# Changes to a minibinder against a bacterial signal transduction protein

The target is a bacterial signal transduction protein.

Target sequence: MKDVMTSNPACCAPDTPLPEVARMMEQHDCGCIPVVEDQDSKKPVGMITDRDIALRGVAQGKDVRSMSARDCMSTSVVTVTPEDSVDDCCKAMEDNQVRRVAVVDHQGGCCGMVSQADVALDTSGKVGQVVREVSQPTDSASNVPGQ

Starting binder: HHSEEEEREIAKRVRELLRELRRIRREFYKEVVEAYRTGGSEEEIEKLFQEFAERFEKALEKLEKLGVDEEVIEILREDFEDSMREMYEALRNN

Here is the predicted structure of the unmutated complex.
């Protein structure tokens, strides 16, 4: 999974205000942010997506300015390791009916994110592999395809 | 059949299209909620869903022409179709 994953994803805390989470998604051009216990351990306690904010906050007429990541996040975080195979990751996604998984190191800290599309793009042939291998940011901000 | 320079250009365009798909999805959420809150008719909301579905499909066609495999295209399509269905159901229930 190390070669497929988005490395060092932007992470937030359970108490991070939703407006800040939304700003992080736009800033990092991503649709999913791991929610971690703290920035030192990065132990995942949830994942929050643009869909979560839209469905659980905005569509229900709630005032998202008074809500935090904890209020909208999914707490059943499915994890894999960088050493796990693509097949192991696909099975984890299928068994848990999720389209994204967190990658955790041996200390349990989040070091990556993988989507179903990322896996399929990697396994589908040369075009997908070339896209990942030649992806380099032109500035210090990370640039992540597929999320 | 492609030179290294052509492969690099294709990879850049694929990344740009993947970003475009995410932007279409973010815009979909914003515009559908706004239309619903401002009292848009069911016909106006259905037209909006169709317009975003067409925009998304056009971007997928561009990815397909660049050689992105059909399995990846289907995964991306199904993800957006599920998002539209879930949003439609959420708005109807509120």
């Amino acid at each position: 999974m190390k070669d497929v994953m988005t490395s060092n994803p932007a992470c937030c805390a359970p108490d991070t205000p939703l407006p800040e989470v939304a700003r992080m998604m736009e800033q990092h051009d991503c649709g999913c942010i791991p929610v971690v216990e703290d920035q030192d351990s990065k132990k995942p306690v949830g994942m929050i997506t643009d869909r979560d904010i839209a469905l659980r906050g905005v569509a229900q007429g709630k005032d998202v300015r008074s809500m935090s990541a904890r209020d909208c996040m999914s707490t059943s975080v499915v994890t894999v390791t960088p050493e796990d195979s693509v097949d192991d990751c696909c099975k984890a996604m299928e068994d848990n009916q999720v389209r994204r998984v967190a990658v955790v190191d041996h200390q349990g800290g989040c070091c990556g994110m993988v989507s179903q599309a990322d896996v399929a793009l990697d396994t589908s042939g040369k075009v997908g592999q070339v896209v990942r291998e030649v992806s380099q940011p032109t500035d210090s901000a990370s640039n992540v395809p597929g999320q | 059949h492609h030179s290294e320079e052509e492969e690099r250009e294709i990879a850049k365009r694929v990344r740009e299209l993947l970003r475009e798909l995410r932007r279409i999805r973010r815009e979909f959420y914003k515009e559908v909620v706004e239309a619903y809150r401002t009292g848009g008719s069911e016909e106006e909301i259905e037209k909006l869903f169709q317009e975003f579905a067409e925009r998304f499909e056009k971007a997928l066609e561009k990815l397909e022409k660049l050689g992105v495999d059909e399995e990846v295209i289907e995964i991306l399509r199904e993800d957006f179709e599920d998002s539209m269905r879930e949003m439609y159901e959420a708005l109807r229930n509120n």

All structures and binding effects described here are computed, and none is measured.

## H2L + E7M + R22N + V72A

H2L + E7M + R22N + V72A ranks better than the starting binder and becomes the template, the design on which further changes are made. In binder helix 1, Met7 rests against target Val130, which the glutamate only grazed, and Asn22 preserves the arginine's hydrogen bond to the backbone of target Asp29. Ala72, in helix 3, keeps target Ala120 but gives up Leu121, now met by binder Leu18 and Val68. Binder position 2 makes no lasting contact. Added nonpolar packing may explain the gain, although no change is isolated.

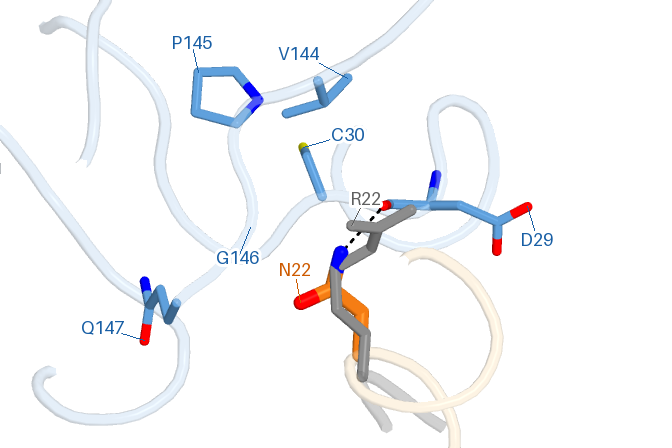
R22N near target Asp29 and Cys30, with the old side chain gray, the new one orange and target residues blue. Dashes in these pictures mark polar contacts in a single prediction; the discussion ignores those that don't recur across predictions.

## R37M + V68N

R37M + V68N weakens predicted binding. Met37, in binder helix 1, replaces a hydrogen bond to the backbone of target Val58 with packing. The polar loop residue Asn68 scarcely reaches target Leu121, against which valine sat. The binder shifts, and helix 1 loses contact with target Val131 and Val134.

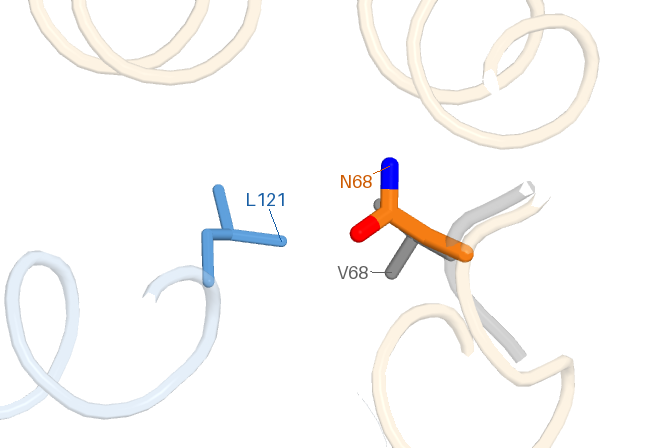
V68N beside target Leu121, with the old binder laid onto the new pose.

## L18M + R19Y + R25K + E86D

The design with L18M + R19Y + R25K + E86D ranks worse than the template. Binder Met18 lets go of target Leu121, and Lys25 loses the arginine's packing and salt bridge with target Asp50, so positive charge alone seems insufficient there. Binder Tyr19 and Asp86 preserve their predecessors' contacts, making the first two changes the likelier causes.

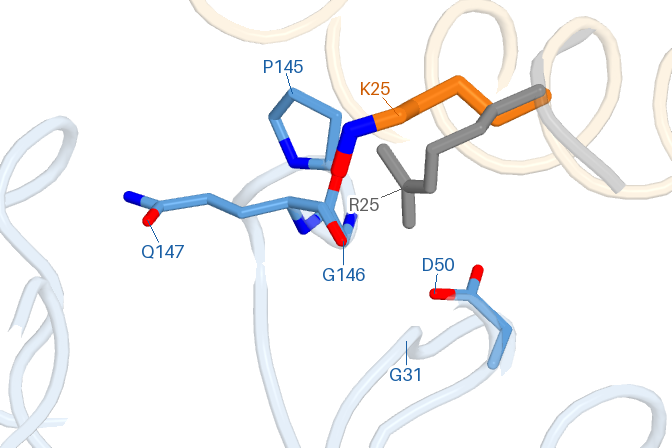
R25K near target Gly31 and Asp50.

## R37L + V68S

R37L + V68S is predicted to be harmful. Binder Leu37, like methionine, lies against target Val58 but cannot hydrogen-bond to its backbone, and Ser68 makes only marginal contact with target Leu121. Both designs pairing a nonpolar residue 37 with a polar residue 68 thus fall behind, leaving each position's share unresolved.

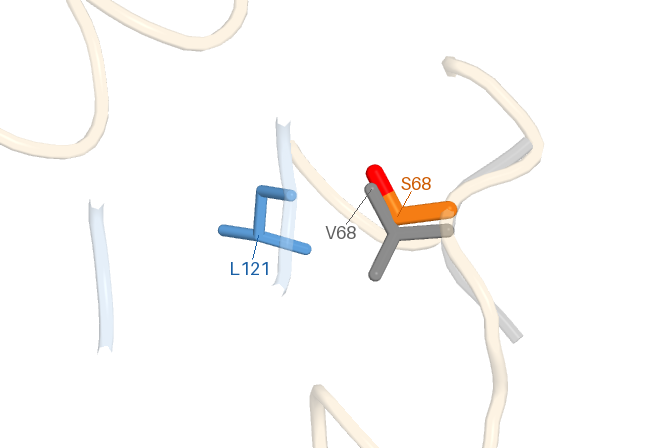
V68S beside target Leu121, with the old binder laid onto the new pose.

## R23H + D79Y

Predicted binding is reduced by R23H + D79Y. Binder His23 loses the arginine's salt bridge to target Asp29. In helix 3, Tyr79 trades a salt bridge with target Arg99 for hydrogen bonds to Arg99 and Arg100 and packing on Arg99, Gln116 and Ala117. Nearby binder Ala72 and Ile75 lose contacts, so the ring may disturb its neighbors while failing to replace the charge pair.

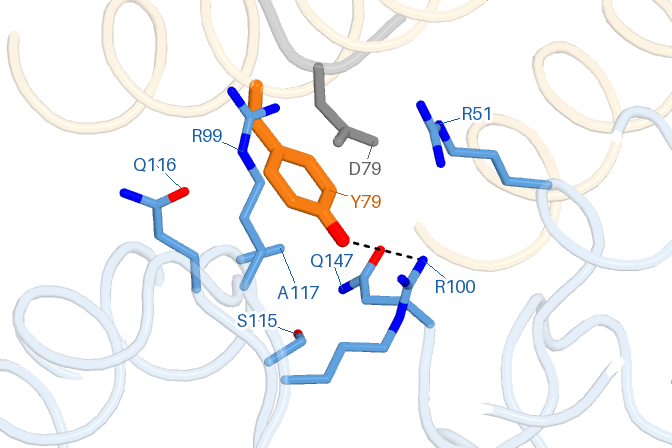
D79Y among target Arg99, Arg100, Gln116 and Ala117.

## R25M + S83N

R25M + S83N ranks worse. Uncharged binder Met25 has no persistent target contact, where arginine paired with target Asp50. Asn83, in helix 3, gains a hydrogen bond to target Arg99, but binder residues 86, 87 and 91 lose packing on target Leu55, Ala54 and Ala59. These losses plausibly outweigh the new contacts.

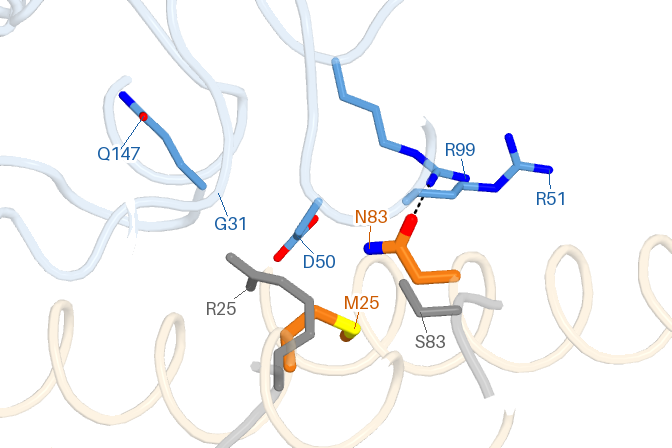
R25M + S83N with target Asp50, Arg51 and Arg99.

## N22H + D69Q + E86R + N94H

With N22H + D69Q + E86R + N94H, predicted binding is weaker. Binder Arg86 puts a positive charge beside target Arg51, turning a salt bridge into a likely repulsion. His22 and the terminal His94 offer packing in place of hydrogen bonds to the backbone of target Asp29 and Ala59, respectively. Binder Gln69 still hydrogen-bonds to target Ser124, now through that residue's backbone.

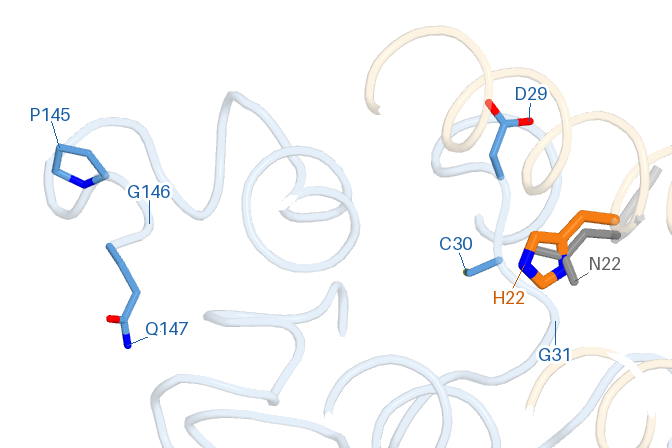
N22H near target Asp29, Cys30 and Gly31.

## L18H + N22S + R26Y + E86L

L18H + N22S + R26Y + E86L ranks below the template. Binder Tyr26 hydrogen-bonds to target Glu26, abandoning the arginine's salt bridge to Asp29 and contact with Asp50, while the short Ser22 hardly reaches target Asp29. Binder Leu86 meets target Arg51 without a salt bridge, and His18 brings a polar ring against target Ala117 and Leu121. The pose shifts, perhaps because helix 1 holds the acidic patch less well.

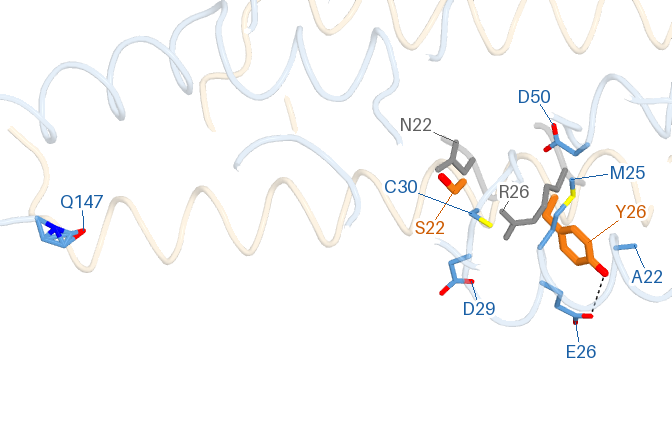
R26Y + N22S with target Glu26, Asp29 and Asp50.

## R37L + I75Y

R37L + I75Y makes predicted binding much weaker. Binder Leu37 again forfeits the hydrogen bond to target Val58. In helix 3, Ile75 touched target Gln116 and Ala120, whereas Tyr75 keeps only Gln116. The binder moves and loses contacts with target Leu121 and Val131. The drop exceeds that of the other Leu37 design, suggesting that the ring is too bulky here.

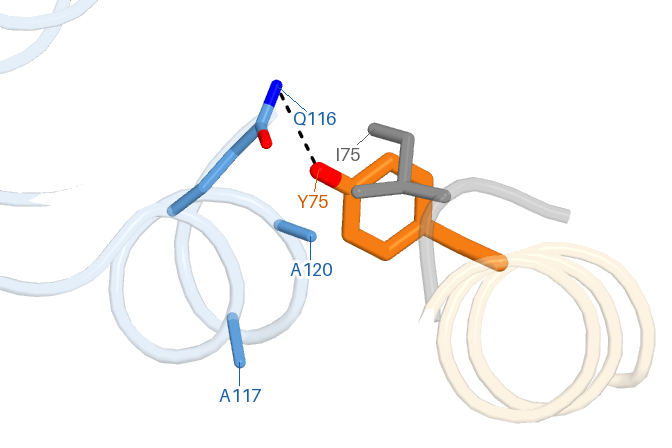
I75Y beside target Gln116, Ala117 and Ala120.

## A11V + R19G + I75T + A90Q

A11V + R19G + I75T + A90Q is predicted to harm binding. Binder Ala11 nestled against target Val130, Val131 and Val134, but Val11 holds none of them. The pose shifts and binder Met7 and Val14 also disengage, as though the branched side chain pushes helix 1 away. Binder Gly19 nearly loses target Asp29, Thr75 retains the isoleucine's partners, and Gln90 adds contact with target Leu55.

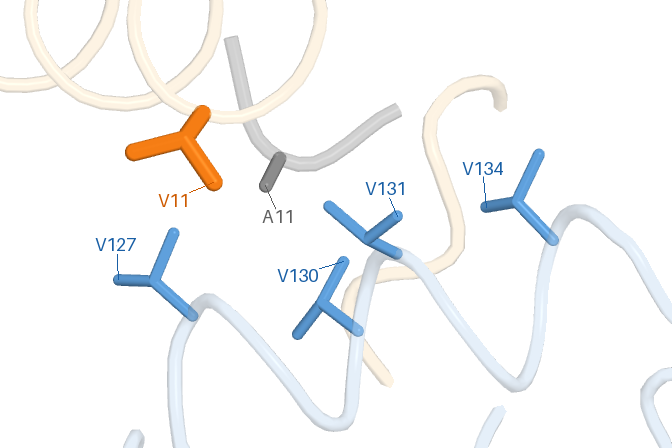
A11V facing target Val127, Val130, Val131 and Val134.

## R25K + D69H + S83W + M87I

R25K + D69H + S83W + M87I ranks far worse. No reliable pose emerges, so the new contacts are unknown. In the template, binder Arg25 pairs with target Asp50, Asp69 hydrogen-bonds to target Ser124, and Met87 covers target Ala54 and Ala59. Tryptophan may be too large at binder position 83, near target Arg51, but any of the changes could contribute.

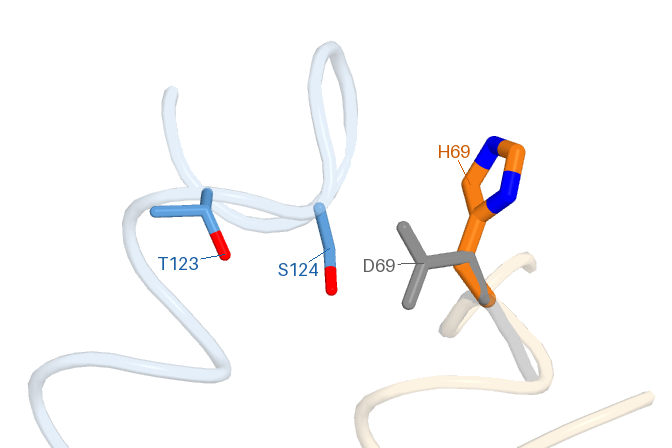
D69H near target Thr123 and Ser124, with the variant laid onto the earlier design's pose.

## Y36F + E86Q

Y36F + E86Q improves predicted binding, and this design becomes the template. Binder residue 36, in helix 1, has no stable target contact with either ring. Gln86 stays against target Leu55 but loses the salt bridge to Arg51, and binder Ala11 loses target Val131. The contacts do not explain the gain, though they show that this salt bridge is dispensable.

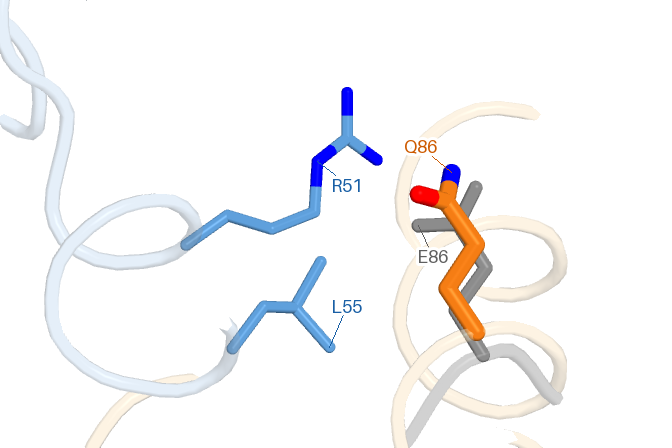
E86Q with target Arg51 and Leu55.

## R15T + R26M + A72E + A90R

Predicted binding is greatly reduced by R15T + R26M + A72E + A90R, and no pose can be assigned with confidence. The template's Arg26 pairs with target Asp50 and hydrogen-bonds to the backbone of target Cys30, roles methionine cannot fill. Glu72 introduces a charge where binder alanine met target Ala120. These seem likelier causes than the changes at binder positions 15 and 90, which had little or no contact.

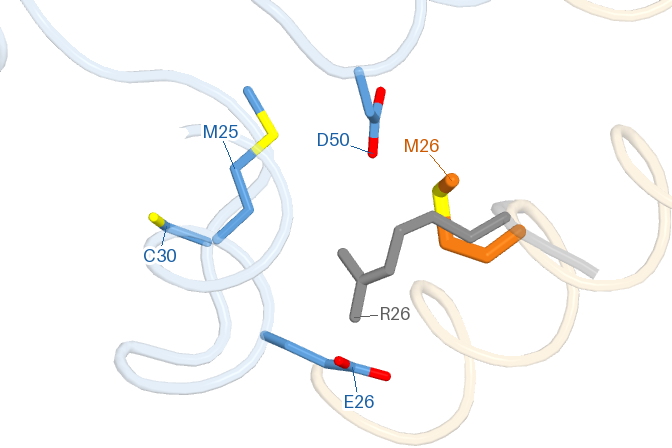
R26M near target Cys30 and Asp50, with the variant laid onto the earlier design's pose.

## K58A + D69S + L76F + D82E

K58A + D69S + L76F + D82E is predicted to be helpful and is kept as the new template. In the binder loop, Ser69 hydrogen-bonds to target Thr123 as well as Ser124. Phe76, in helix 3, spans target Ala117 and Leu121, where leucine only brushed Ala117. Binder Glu82 gives up the aspartate's salt bridge to target Arg99, and position 58 stays away from the target. Fuller packing and added hydrogen bonding probably account for the gain.

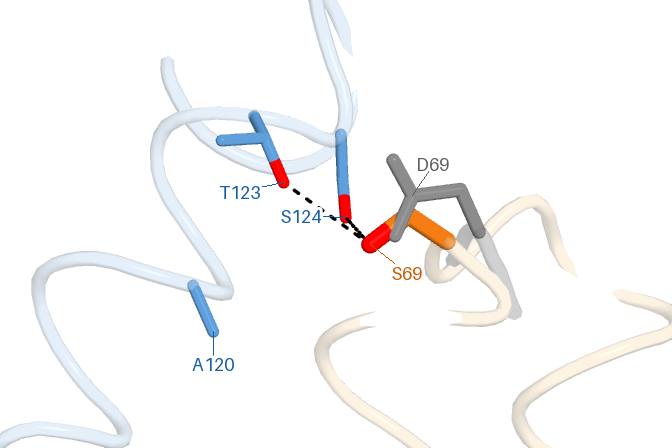
D69S beside target Ala120, Thr123 and Ser124.

## R19K + N22R + R25Q + M87L

R19K + N22R + R25Q + M87L ranks worse. Binder Arg22 gains a salt bridge and a backbone hydrogen bond with target Asp29, which Asn22 only skims in this template, while Lys19 loses its salt bridge there. Binder Gln25 loses target Asp50, and Leu87 keeps target Leu55 but not Ala54. Every design replacing Arg25 has fallen behind, which points to its importance, though other changes always accompany it.

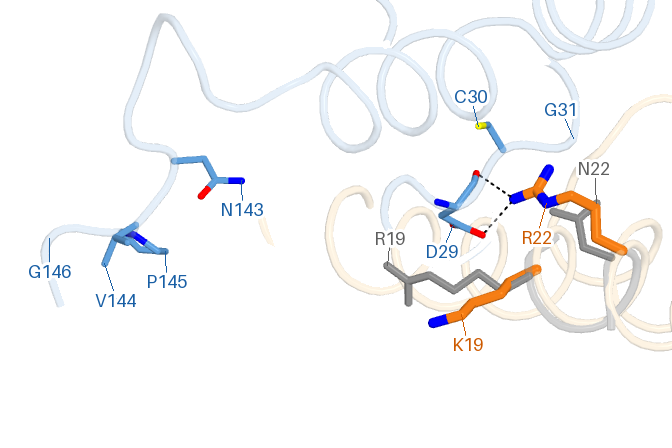
N22R + R19K near target Asp29, Cys30 and Gly31.

## Final design

The best design carries H2L + E7M + R22N + Y36F + K58A + D69S + A72 in place of valine (V72A) + L76F + D82E + E86Q. It ranks far better than the starting binder, and its interface is predicted with confidence.

Final sequence: HLSEEEMREIAKRVRELLRELNRIRREFYKEVVEAFRTGGSEEEIEKLFQEFAERFEAALEKLEKLGVSEEAIEIFREDFEESMRQMYEALRNN

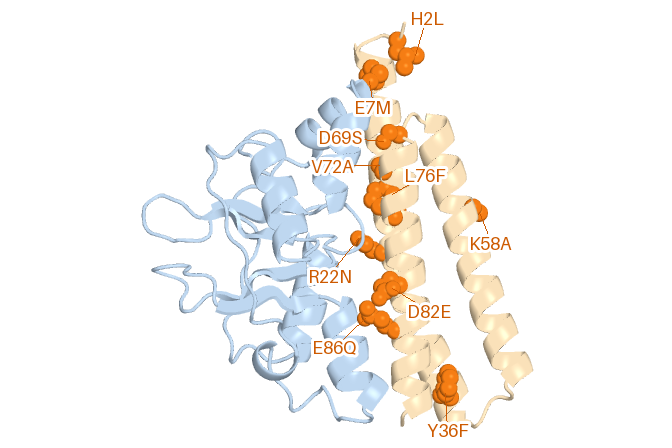
The final complex, with the target pale blue, the binder pale orange and side chains that differ from the start as orange spheres.

## What the predictions favor

Since changes come in groups, preferences at single positions are inferences.

At the target's acidic patch, the predictions favor binder arginines: Arg19 for Asp29, and Arg25 and Arg26 for Asp50. At target Arg51 and Arg99, they favor an acidic binder Asp79 and a small polar Ser83.

The nonpolar surfaces appear to need closely fitted side chains. Binder Met7, a small Ala11 and Val14 cover target Val127, Val130 and Val131. Binder Val68, Ala72, Ile75 and Phe76 cover the target helix from Gln116 to Leu121, with Ser69 bonding to target Thr123 and Ser124. Binder Tyr29, Val33, a neutral Gln86, Met87 and Leu91 line the target helix from Asp50 to Ala59.

The predictions argue against replacing binder Arg25, Arg26 or Arg37, adding bulk at positions 11, 75, 79 or 83, making position 68 polar, charging position 72, or placing a positive residue 86 beside target Arg51.